# Minibinder design against a Sen15 domain protein

The target is the tRNA-splicing endonuclease subunit Sen15 domain-containing protein from Peniophora sp. CONT, or possibly one domain of it.

Target sequence: MEAHPTFAALAPFFARYSPAVQGVAFQTYNDLLLSQRWADPRVLDLPACVRCAFEGVPPNSDCRALVVPCALVESISLDWLDRAFEGMDRPEKIFLAIVSDDSSIVYYKLTACINKPPV

Starting binder: QKELLYNMLDSLEDDESIYASIGGKGKEAAISSKETREEVAIYRSILDEIDDKDPNKKEIENIVLSNIIKLAVRQAKRQQ

Backbone model:
């Protein structure tokens, strides 16, 4: 058992989801906390996309942001993205964290503009 | 759903929408290259030509989505 703070936050979700999902989630949450230094980090369940998601306050920002981790090699679809927005209560934007096999993470801001006030 | 793809393409041309973290070192938003802008124009043209009644519409849109994601990763890593 690891004593790493991010492992403790993710442990409740590990049994529900596959090892691949656990890996990208672990890498992403570690990056947000330890590398990017987001404030007030929280782990969310996103069962519609069969994974967890994250929220927190990025540095130099006063606004909470939402992050959905995925692997670059994962085949995601537009329906999957719609489910991600709906599963997080239709936010105006999310960050898709795209984790590559070389352990790099690319954050892609996705804006929900289909319906102006709600998605 | 096509609107989300257009927004993602707009983001690839925006300095603040894509950000890379490699080896735990964060970078500011990736600045789009000429190569990236040219590829974005191709995907916009593909999306503009999709007939809303085409039975393959969703398949084509998901292929474009996959390529947009790959382009974003290439662009972000190029800024490292």
């Amino acid at each position: 058992m690891e004593a790493h703070p991010t492992f403790a936050a993710l442990a409740p979700f590990f049994a529900r989801y596959s090892p691949a999902v656990q890996g990208v989630a672990f890498q992403t949450y570690n990056d947000l906390l330890l590398s990017q230094r987001w404030a007030d980090p929280r782990v969310l369940d996103l069962p519609a996309c069969v994974r967890c998601a994250f929220e927190g306050v990025p540095p130099n920002s006063d606004c909470r942001a939402l992050v959905v981790p995925c692997a670059l090699v994962e085949s995601i679809s537009l329906d999957w993205l719609d489910r991600a927005f709906e599963g997080m209560d239709r936010p105006e934007k999310i960050f898709l964290a795209i984790v590559s096999d070389d352990s790099s993470i690319v954050y892609y801001k996705l804006t929900a503009c289909i319906n102006k006030p709600p998605v | 759903q096509k609107e989300l793809l257009y927004n993602m393409l707009d983001s690839l041309e925006d300095d603040e929408s894509i950000y890379a973290s490699i080896g735990g070192k964060g970078k500011e938003a990736a600045i789009s290259s000429k190569e990236t802008r040219e590829e974005v124009a191709i995907y916009r043209s593909i999306l503009d030509e999709i007939d809303d009644k085409d039975p393959n519409k969703k398949e084509i849109e998901n292929i474009v989505l996959s390529n947009i994601i790959k382009l974003a990763v290439r662009q972000a890593k190029r800024q490292q």

All structures and binding effects here are computed rather than measured, and may be mistaken.

## Helix 1 and strand 1

When E3V is introduced into the starting binder, the predicted complex is about as tight as before. In helix 1, E3 has no stable contact, whereas valine rests against target C113. Binder N7 loses its hydrogen bond to the target's T111 backbone and L12 leaves target Y108, which may offset the gain. The starting design remains the current lead.

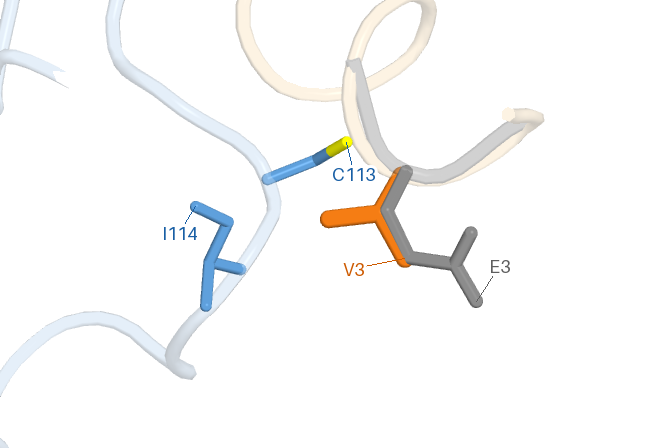
E3V near target C113 and I114, with the old side chain gray, the new one orange and target residues blue. Each close-up shows one of several predicted models, with close polar atoms joined by dashes; the discussion ignores those that don't recur across predictions.

The modelled interface after S21Y is plausibly as stable as before. In strand 1, serine hydrogen-bonds to target D31, while tyrosine instead lies against D31 and Q36. Both keep the backbone pairing with target I105, so this position seems able to trade a polar contact for packing. The edit is not kept.

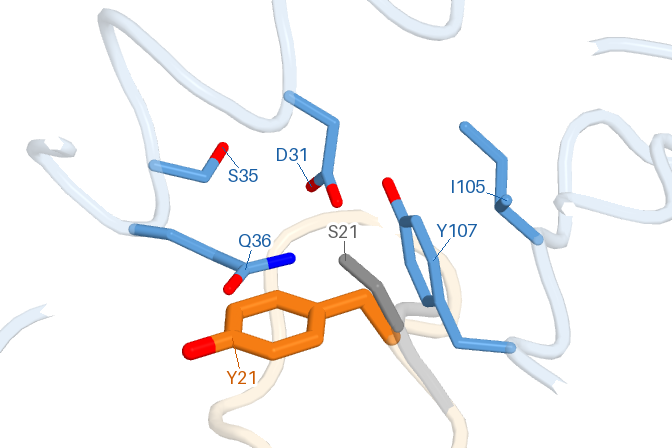
S21Y with target D31, S35, Q36, I105 and Y107.

## The end of helix 3

K77R is predicted to make no real difference to binding. Lysine forms a salt bridge with target D102 and hydrogen bonds to S100 and S104. Arginine preserves the charge, the bridge and the S100 bond, and losing the S104 bond has no evident cost.

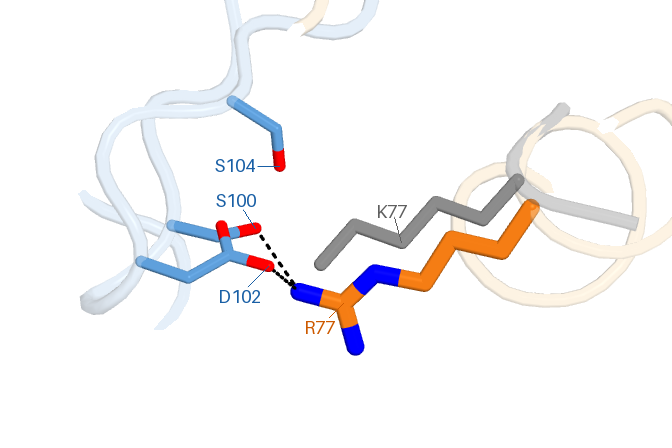
K77R with target S100, D102 and S104.

With K77Y, the computed complex is again no tighter or weaker. Tyrosine gives up the salt bridge but hydrogen-bonds to target S100, D102 and S104, and packs against S104. Together, these variants suggest that a long hydrogen-bond donor suits the site, charged or not. The current lead keeps K77.

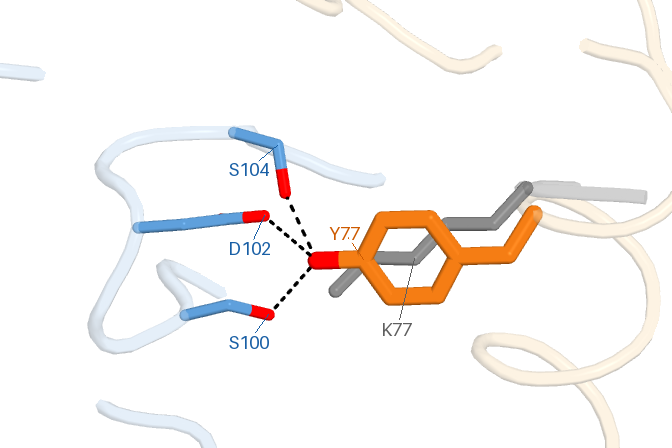
K77Y with target S100, D102 and S104.

## The loop before strand 1 and the N-terminus

The predicted interface after S17N is about as stable as the current lead's. This loop residue lies against target K109 and pairs with its backbone. Asparagine does the same and adds a further hydrogen bond to K109, perhaps worth little in competition with water. S17 stays.

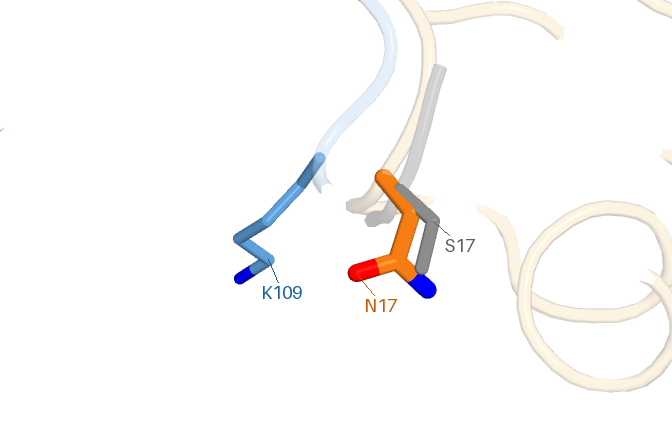
S17N beside target K109.

Q1D is predicted to make the binder bind better. The N-terminal glutamine packs against target L78 and D82 and hydrogen-bonds to D79 and D82, whereas aspartate only grazes L78. Elsewhere, binder Y19 gains contact with target F95, but it also does so in the S21Y variant without benefit. The contacts do not explain the improvement, especially as an acid replaces a partner of acidic residues. The Q1D variant becomes the current lead.

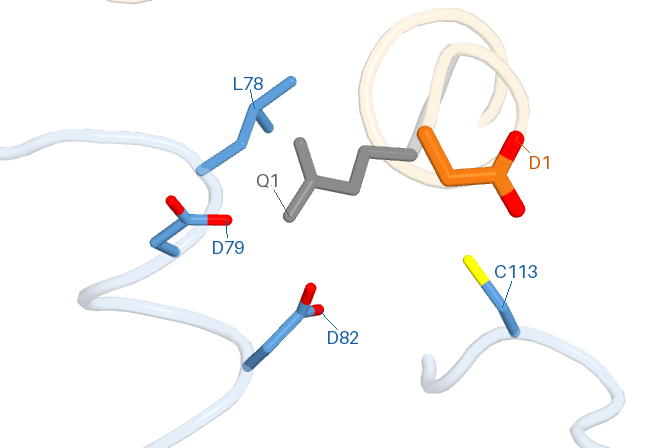
Q1D with target L78, D79, D82 and C113.

## Strand 1 and the face of helix 3

When Y19K is added to the current lead, the modelled complex is about equally tight. The tyrosine in strand 1 sits against target F95 and Y107. Lysine loses this aromatic packing but retains the backbone pairing with Y107, which may matter more than the ring. The edit is not carried forward.

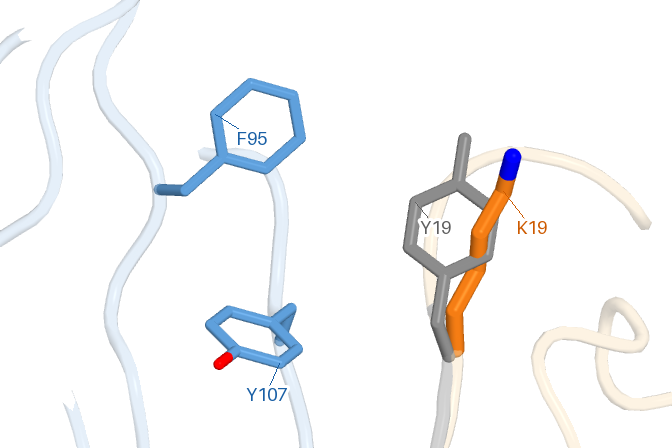
Y19K with target F95 and Y107.

After K58E, the computed interface is plausibly just as stable. In helix 3, K58 forms a salt bridge with target D79, and glutamate finds no lasting partner. Since even a charge reversal is tolerated, the bridge appears to contribute little. K58 is retained.

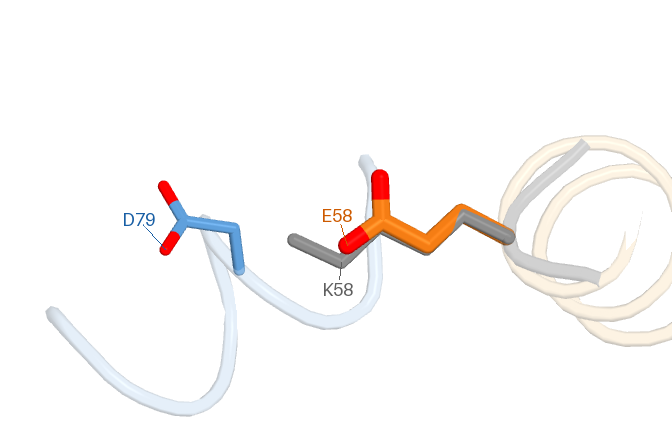
K58E near target D79.

A72Y is predicted to make the binder bind worse. The alanine in helix 3 sits against target Y108. Tyrosine reaches both V106 and Y108, but binder I18 loses its own contact with Y108. The likely cause is crowding, with a bulky ring disturbing the fit where the binder's helix and strand meet the target. A72 stays.

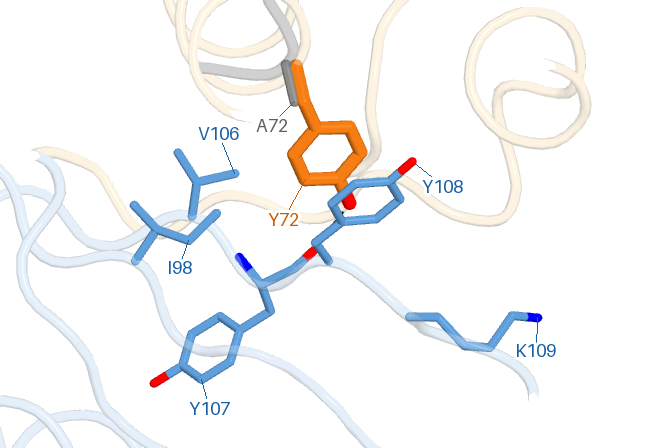
A72Y with target I98, V106, Y107, Y108 and K109.

With Y19I, the predicted complex is as tight as the current lead's. Isoleucine, a branched residue well suited to strands, keeps both packing and backbone pairing with target Y107 but loses F95. As with lysine, the backbone pairing seems to be enough. The current lead keeps Y19.

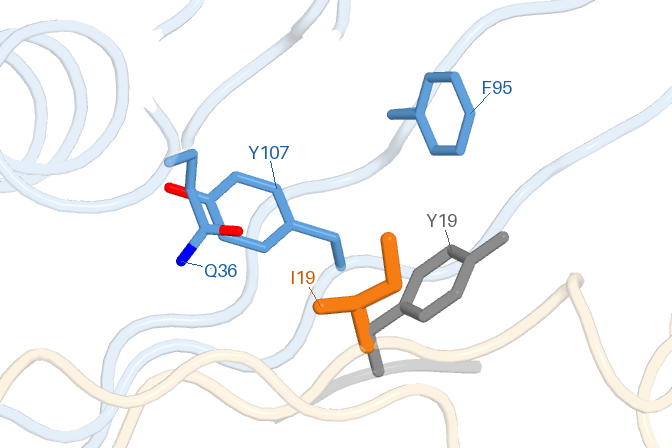
Y19I with target Q36, F95 and Y107.

## The flank of helix 1

The modelled interface after E3N is about as stable as before. In the current lead, E3 only brushes target C113 and I114, and asparagine merely skims N115. Neither valine earlier nor asparagine here shifts the outcome, which suggests a peripheral position. E3 stays.

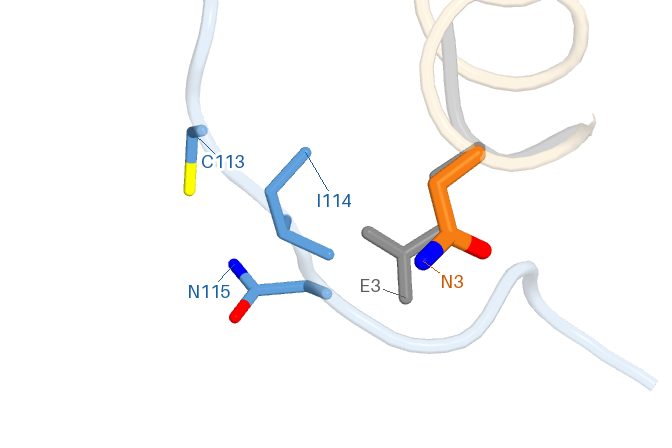
E3N with target C113, I114 and N115.

L12K leaves predicted binding essentially unchanged. The leucine is only marginally in contact with target Y108, and lysine makes no persistent contact. Binder Y19 also slips off target F95. Position 12 probably buries too little against the target to need a hydrophobic residue, and the edit is not kept.

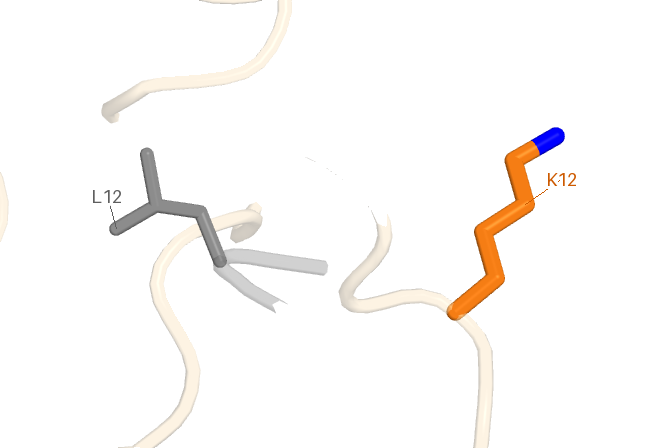
L12K, with the old binder laid onto the new pose and no target residue near enough to draw.

## The loop after strand 1 and the middle of helix 3

When I22K is introduced, the computed complex is neither tighter nor weaker. Isoleucine in this loop rests on target S104, while lysine only grazes S103 and S104. A small polar serine offers little hydrophobic surface, which may be why the lost packing is cheap. I22 is retained.

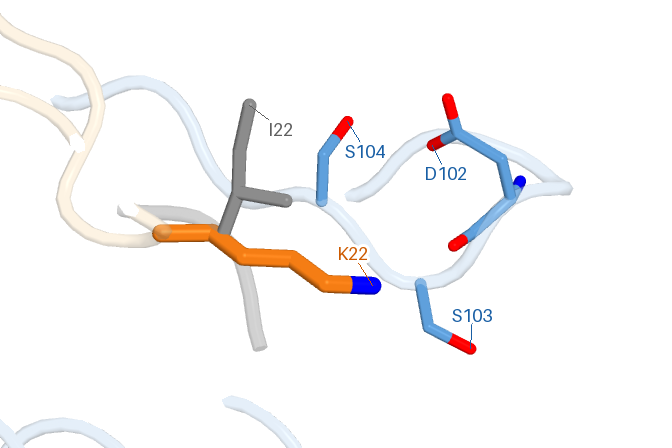
I22K with target D102, S103 and S104.

The predicted interface after L65M is comparably stable. Leucine in helix 3 fits against target I76, S77, L78 and L81, and the flexible, similarly hydrophobic methionine reaches the same residues. Binder E3 gains a hydrogen bond to the target's I114 backbone, and binder S11 meets Y108 and bonds to the K109 backbone. These additions bring no net benefit, so L65 stays.

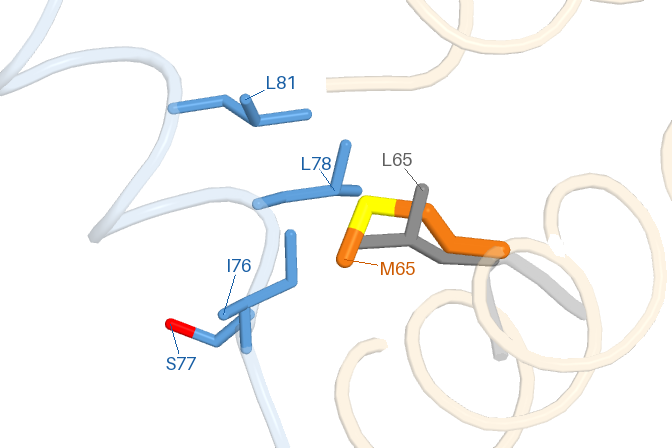
L65M with target I76, S77, L78 and L81.

K27S is expected to bind the target much as the current lead does. Lysine and serine alike make only glancing contact with target Q36, so this loop side chain seems to matter little. Binder Y19 again loses target F95 without a penalty. The edit is left out.

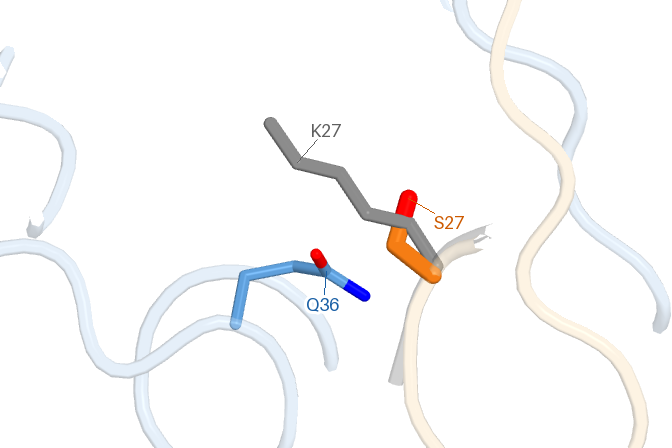
K27S near target Q36.

When G26L is introduced, the predicted complex is tighter. Glycine in the same loop has no side chain and hardly reaches target S35, whereas leucine packs against Q36. The gain plausibly comes from covering the nonpolar part of that glutamine, and replacing glycine may also stiffen the loop. This variant becomes the current lead.

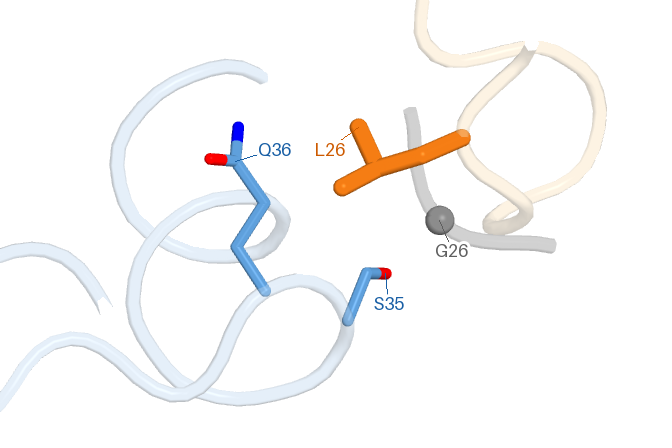
G26L with target S35 and Q36.

## What the target wants from a binder

The best design combines Q1D+G26L and is predicted to bind far better than the starting binder, with a confidently modelled interface.

Final binder: DKELLYNMLDSLEDDESIYASIGGKLKEAAISSKETREEVAIYRSILDEIDDKDPNKKEIENIVLSNIIKLAVRQAKRQQ

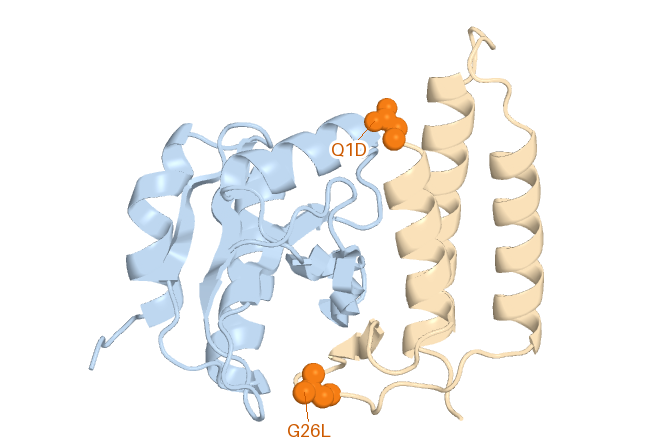
The final complex, with the target pale blue, the binder pale orange and the side chains that differ from the start as orange spheres.

The predictions favor a binder that pairs with the target's exposed strand. Binder S17, Y19 and S21 form backbone hydrogen bonds with target K109, Y107 and I105. Every variant at these positions keeps that pairing, and the side chains tried are all tolerated.

Beside the strand, the modelled interface is hydrophobic. Binder M8, I18, I68 and A72 surround target Y108. L4, L5 and L65 cover the patch around target L78 and L81, while I69, V73 and A76 together meet target L72, I76, I98 and V106. Most of these positions are untested, so their role is inferred from the structure. Position 65 accepts leucine or methionine, and position 72 does better with alanine than with tyrosine.

At the rim, the predictions favor leucine over glycine at position 26, against target Q36, and aspartate over glutamine at position 1, for reasons that remain unclear. Position 77 accepts lysine, arginine or tyrosine as a donor to target S100 and D102. The edits tried at positions 3, 12, 22, 27 and 58 offer no predicted gain. The main things to avoid are bulk at position 72 and the assumption that an extra hydrogen bond or salt bridge will tighten the complex.